Replacements in a minibinder against an alphaproteobacterial MPN domain-containing protein

The target is an MPN domain-containing protein from Alphaproteobacteria.

Target sequence: MFDNWRAVTDYARAELAGQMTEQARTLYLDGRNQLISEKIQEGTVDTAPLYPREVVRGALEAGASALILIHNHPSGDPTPASADISVTRVVVEAAKVFDISVHDHLIVGRGEVFSMRGRGLL

Starting binder sequence: MTKEERRKKRREVLEDLFKDFDELVDKLFELVEEEGDDEYFEYFYERNPELIEKLRKKFEEARRLKEQ

Computed backbone of the complex, before any changes:
Amino acid sequence: MFDNWRAVTDYARAELAGQMTEQARTLYLDGRNQLISEKIQEGTVDTAPLYPREVVRGALEAGASALILIHNHPSGDPTPASADISVTRVVVEAAKVFDISVHDHLIVGRGEVFSMRGRGLL
Amino acid sequence: MTKEERRKKRREVLEDLFKDFDELVDKLFELVEEEGDDEYFEYFYERNPELIEKLRKKFEEARRLKEQ
Repeated sequence: MFDNWRAVTDYARAELAGQMTEQARTLYLDGRNQLISEKIQEGTVDTAPLYPREVVRGALEAGASALILIHNHPSGDPTPASADISVTRVVVEAAKVFDISVHDHLIVGRGEVFSMRGRGLL
Repeated sequence: MTKEERRKKRREVLEDLFKDFDELVDKLFELVEEEGDDEYFEYFYERNPELIEKLRKKFEEARRLKEQ
């Protein structure tokens, strides 16, 4: 159940904190914010595995009304890189064509989670 | 239409949608790499109405086929 901030951030921390490489997870949601499906993508040490084409394609396949992006920084610093911001913009703009909401992009560090929506970047 | 026929038709609609979708994503990456602001995205949408409409119609069809 991912219909509140705490549940999503607890999930993100539990699954992604402490990972040695970047991993991305996209949560696809219906119009009542119930999870339809989850996509997990593995990256390398220094390569974010978040590809806007694949993210939005997954939403189209699922028939999603919304999505949440999650990934970790193995460094432990959850501050977005410029590439994280650029990729997020592409996802938002592509999803907008289909009236699909991007609720947030969460970046998991060692013990902290950075919310792009909470910091005004969405 | 049977459930199986509906599922097959939906897959065909999605595969067709994805062909045009690649063009959209390529264009959006170009705008982001050029450090475009929100007005650049609006300009892009206004100049590509046929692509946008085609994509939306195919997605709406795919959603209907899933719900029925």

All structures, and all gains, losses and ties in binding, are computed rather than measured.

The first candidate has arginine in place of binder Leu55, and one would expect it to bind far more weakly than the starting design. Leucine rests against target Val97 and Phe98, whereas the variant cannot be placed reliably on the target. This nonpolar patch probably resists burying a charge. The starting design remains the running best.

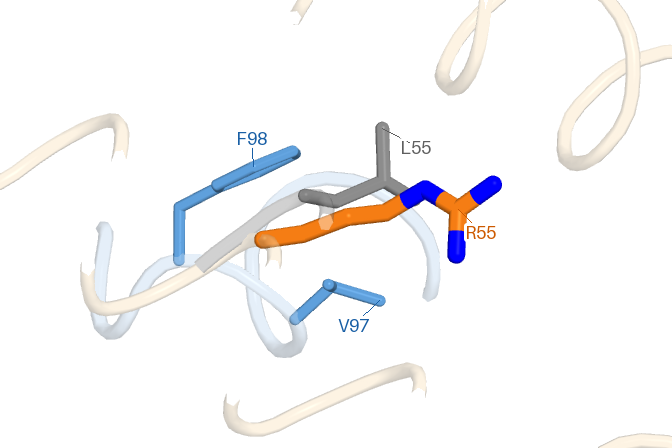
Arginine (orange) in place of binder Leu55 (gray), with target Val97 and Phe98 (blue). The close-ups each come from a single predicted structure, whose polar contacts are dashed; the description keeps to bonds found in a majority of the models.

With threonine in place of binder Arg63, the complex is predicted to be about as tight as the running best. Arginine only grazes target Gly63, Ala64 and Ser65, so little seems lost when threonine fails to reach them. The replacement is not kept.

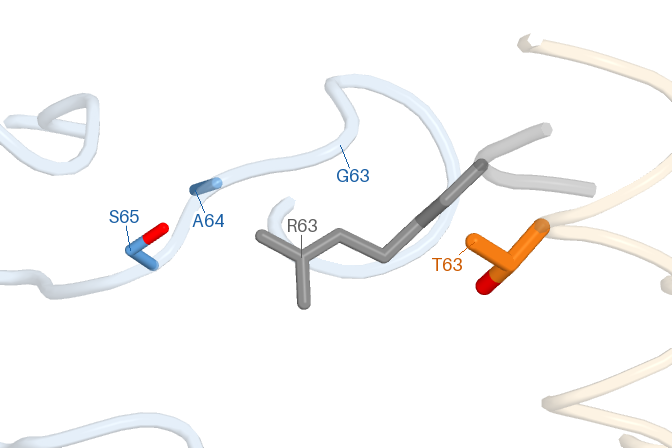
Threonine in place of binder Arg63, with target Gly63, Ala64 and Ser65.

Tryptophan in place of Phe29 in the binder likely improves on the running best. Phenylalanine contacts target Pro52 and Val90; tryptophan retains these and adds Ser86 and Val87, suggesting that its larger ring covers this surface more fully. This candidate becomes the running best.

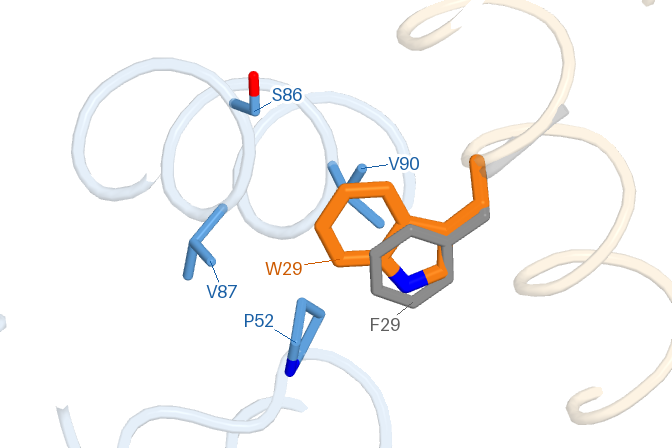
Tryptophan in place of binder Phe29, with target Pro52, Ser86, Val87 and Val90.

Put aspartate in place of binder Glu15, and predicted binding ends up much like that of the running best. Neither acidic side chain has a lasting contact with the target, and Glu15 stays.

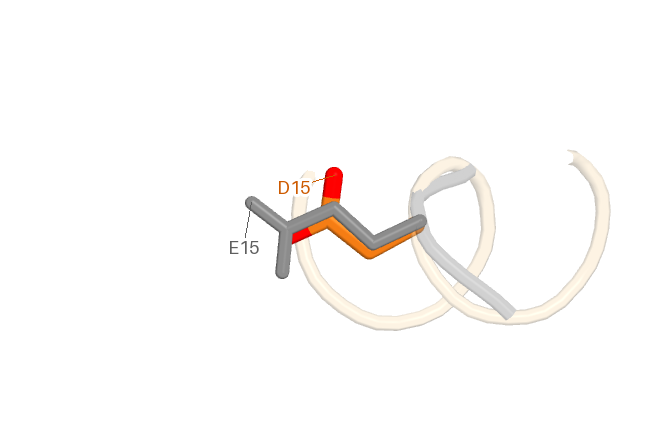
Aspartate in place of binder Glu15, with no target residue near enough to draw.

With phenylalanine in place of Trp29, glycine in place of Asp37 and valine in place of Ile52, the binder's modelled grip is looser than before. Phenylalanine gives up target Ser86 and Val87, glycine loses a glancing contact with target Arg89, and valine scarcely reaches target Val97. Undoing the earlier gain at position 29 plausibly contributes, although the effects are not separated here. None is kept.

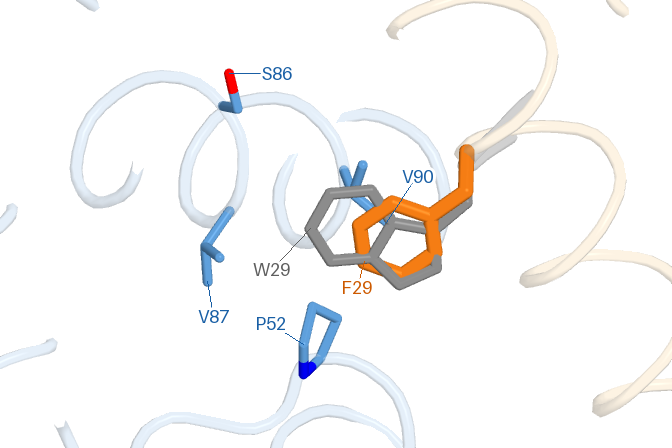
Phenylalanine in place of binder Trp29, with target Pro52, Ser86, Val87 and Val90.

One would expect the candidate with alanine in place of binder Tyr45 to bind far more weakly than the running best. Tyrosine hydrogen-bonds to both the backbone and the side chain of target Glu93. Alanine has neither the reach nor the hydroxyl, which probably explains the loss, and Tyr45 stays.

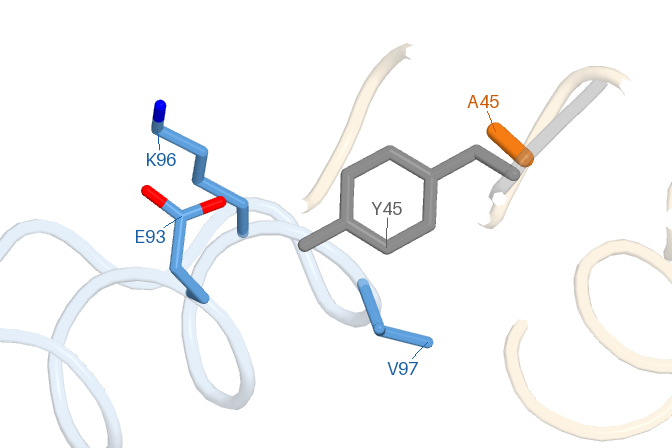
Alanine in place of binder Tyr45, with target Glu93, Lys96 and Val97.

The complex with leucine in place of binder Phe41 is computed to be less tight than the running best. Phenylalanine lies against target Arg89 and Glu93, while leucine meets only Glu93. A broad ring may better cover the aliphatic stems of these charged residues. Phe41 is retained.

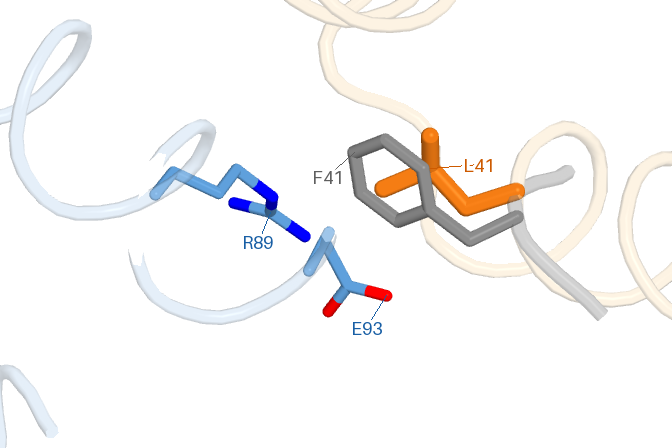
Leucine in place of binder Phe41, with target Arg89 and Glu93.

Methionine in place of Phe18, alanine in place of Asp26 and tyrosine in place of Phe59 in the binder together give a likely improvement on the running best. Position 18 keeps target Arg57 and trades Leu60 and Glu61 for Arg53, while position 26 loses its salt bridge to Arg53. Position 59 keeps target Leu60 and Phe98 but leaves Gly63 and Ile100. Elsewhere, binder Arg10, Leu14 and Leu17 gain contacts with target Leu60. These mixed changes do not clearly explain the gain, and no single replacement can be credited. All three join Trp29 in the new running best.

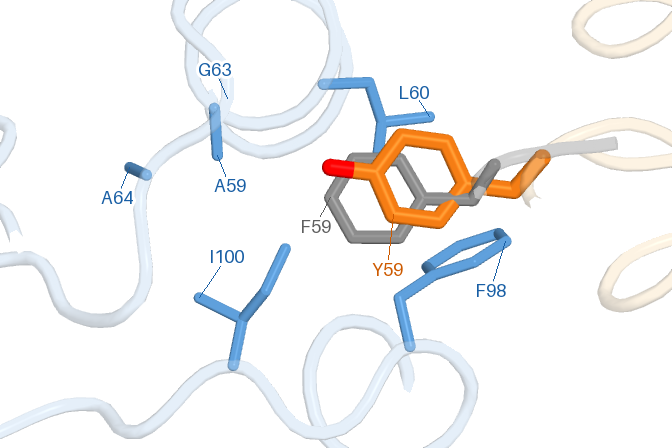
Tyrosine in place of binder Phe59, with target Leu60, Gly63, Phe98 and Ile100.

Put alanine in place of Phe21, glutamate in place of Leu24 and leucine in place of Phe41, and the binder is predicted to end up far weaker. In the running best, Phe21 contacts target Arg53, Val56, Ala94 and Phe98, and Leu24 contacts target Ala94 and Val97. The variant finds no dependable binding position. Removing a ring and adding a charge in this largely nonpolar region may compound the cost already seen for Leu41. The candidate is dropped.

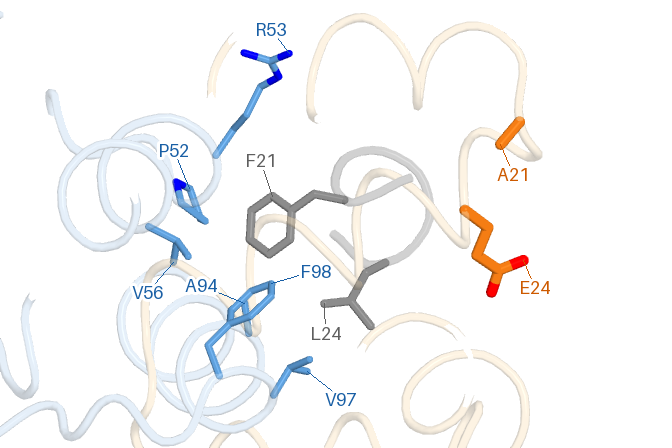
Alanine in place of binder Phe21 and glutamate in place of Leu24, overlaid on the earlier design's pose, with target Arg53, Val56, Ala94, Val97 and Phe98.

With glutamine in place of Asp38, lysine in place of Tyr45 and aspartate in place of Lys66, the binder's predicted grip is looser than that of the running best. The replacements respectively remove a salt bridge to target Arg89, hydrogen bonds to target Glu93 and a hydrogen bond to the backbone of target Ala62. Binder Tyr40 and Phe41 form new interactions with Glu93, perhaps compensating in part. None is carried forward.

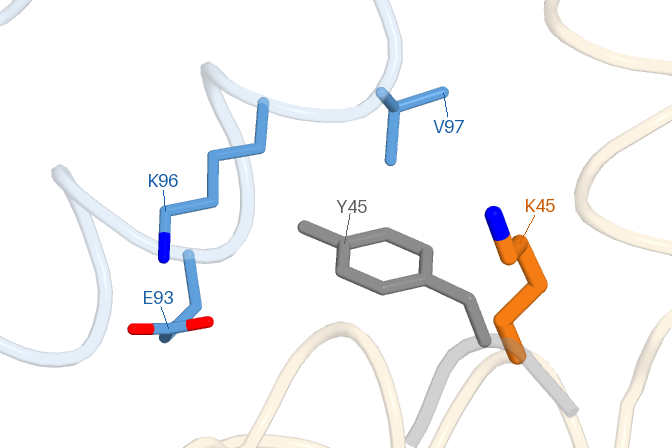
Lysine in place of binder Tyr45, with target Glu93, Lys96 and Val97.

One would expect the candidate with glutamine in place of binder Lys66 to bind about as tightly as the running best. The hydrogen bond to the backbone of target Ala62 gives way to light contact with Ala62 and Gly63, so that bond appears dispensable. Lys66 stays.

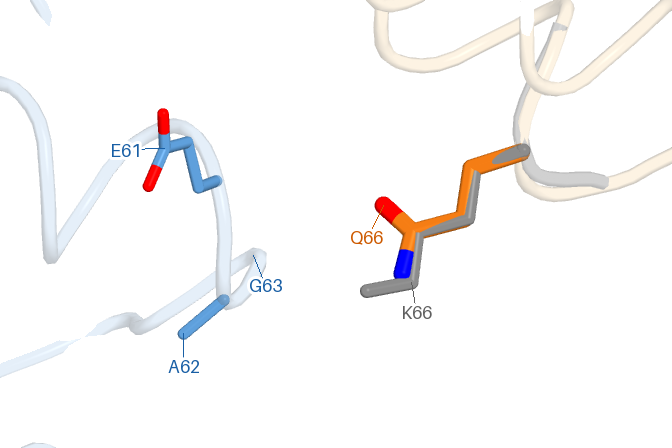
Glutamine in place of binder Lys66, with target Glu61, Ala62 and Gly63.

When the binder has tryptophan in place of Asp22, methionine in place of Trp29 and leucine in place of Ile52, the modelled complex is far less tight than the running best. Trp22 contacts target Pro52, Arg53, Val56, Val90 and Ala94 but forfeits the salt bridge to Arg53. Met29 retains only target Val90, and Leu52 meets target Val97 more fully. The added packing apparently cannot offset the losses, and the candidate is dropped.

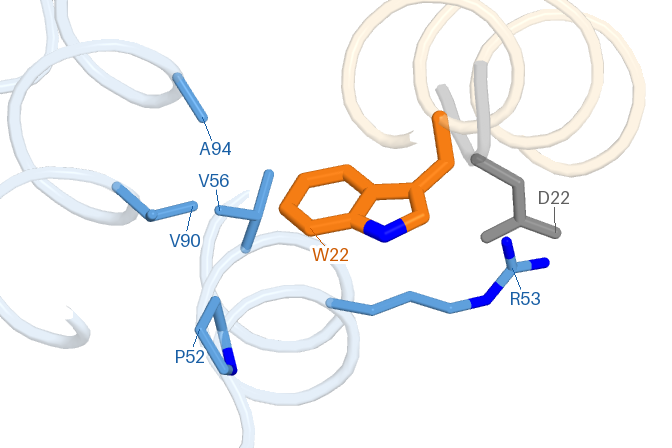
Tryptophan in place of binder Asp22, with target Pro52, Arg53, Val56, Val90 and Ala94.

Leucine in place of Tyr59 in the binder likely gives poorer binding than the running best. Both side chains contact target Leu60 and Phe98, but binder Leu14 loses target Leu60 and Glu61, and binder Arg10 loses its hydrogen bond to the Glu61 backbone. The ring may help seat the binder's first helix, and Tyr59 is retained.

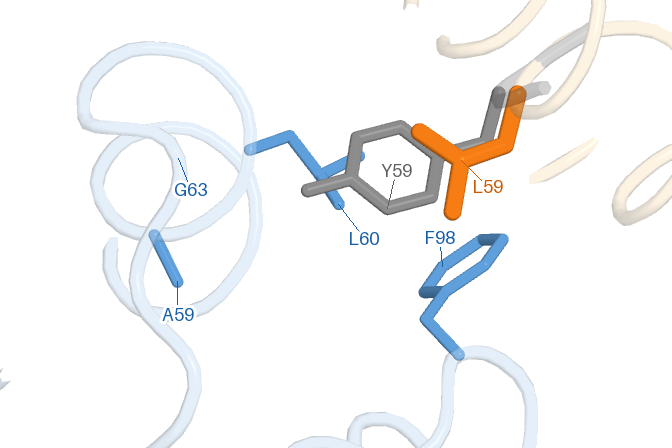
Leucine in place of binder Tyr59, with target Ala59, Leu60, Gly63 and Phe98.

Put isoleucine in place of binder Val13, and computed binding ends up about level with the running best. Neither residue consistently touches the target, and Val13 stays.

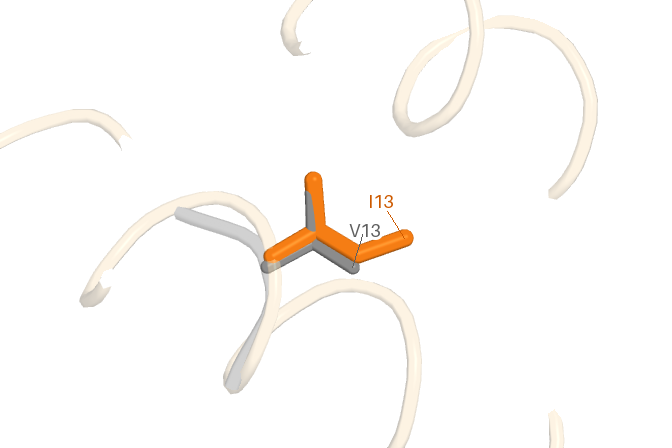
Isoleucine in place of binder Val13, with no target residue near enough to draw.

With tyrosine in place of both Leu24 and Trp29, and arginine in place of Tyr45, the binder's expected grip is far looser than that of the running best. Position 24 loses target Ala94, and position 29 loses target Ser86 and Val87. Arg45 exchanges tyrosine's hydrogen bonds for a salt bridge to target Glu93, but brings positive charge near target Lys96. Reduced packing and repulsion may both contribute. None is kept.

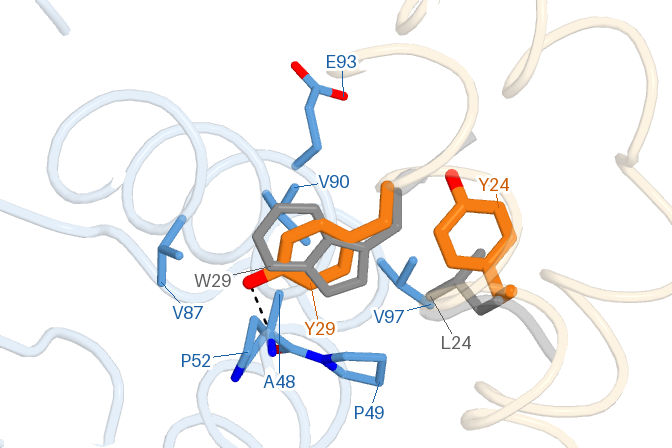
Tyrosine in place of binder Trp29 and Leu24, with target Pro52, Val87, Val90 and Val97.

One would expect a binder with lysine in place of Leu14, arginine in place of Glu15 and leucine in place of Ile52 to bind more weakly than the running best. Lys14 preserves contact with target Leu60 and Glu61 and adds a salt bridge to Glu61. Arg15 makes no lasting contact, and Leu52 rests on target Val97. Binder Arg10 also pairs with Glu61 but releases the target backbone, and binder Leu17 leaves Leu60. The new salt bridges may be worth less than the interactions lost. The candidate is dropped.

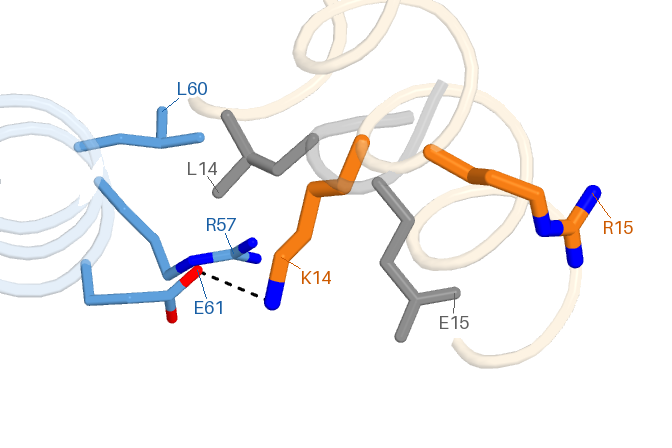
Lysine in place of binder Leu14 and arginine in place of Glu15, with target Arg57, Leu60 and Glu61.

The best design overall carries Met18, Ala26, Trp29 and Tyr59. It has a confidently modelled interface and is predicted to bind far better than the starting design.

Final binder sequence: MTKEERRKKRREVLEDLMKDFDELVAKLWELVEEEGDDEYFEYFYERNPELIEKLRKKYEEARRLKEQ

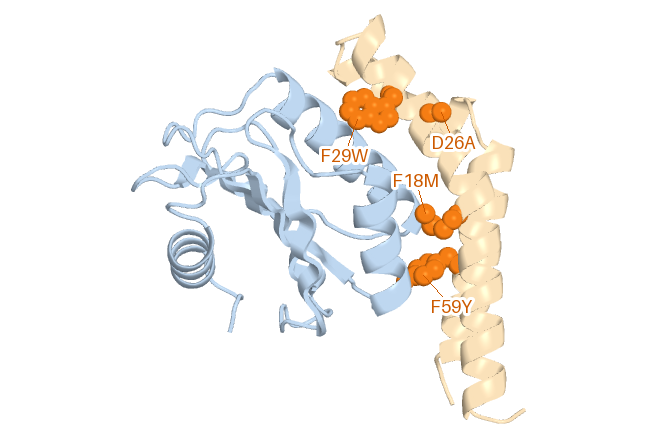
The final complex, with the target pale blue, the binder pale orange and side chains that differ from the start as orange spheres.

The predictions favor nonpolar binder side chains over target Val56, Leu60, Ala94, Val97 and Phe98. Binder Leu55 and Tyr59 each outperform the single replacement tried against them in the running best, while support for Phe21 and Leu24 comes only from combined replacements. Aromatic residues are also favored elsewhere in the binder: tryptophan at 29 against target Pro52, Ser86, Val87 and Val90, phenylalanine at 41 across target Arg89 and Glu93, and tyrosine at 45 to hydrogen-bond with Glu93. Binder Asp22 and Asp38 complement target Arg53 and Arg89, though neither is tested alone.

The predictions disfavor charge against the nonpolar patch and smaller side chains at binder positions 29, 41, 45 and 59. The single replacements at peripheral binder positions 13, 15, 63 and 66 make little predicted difference.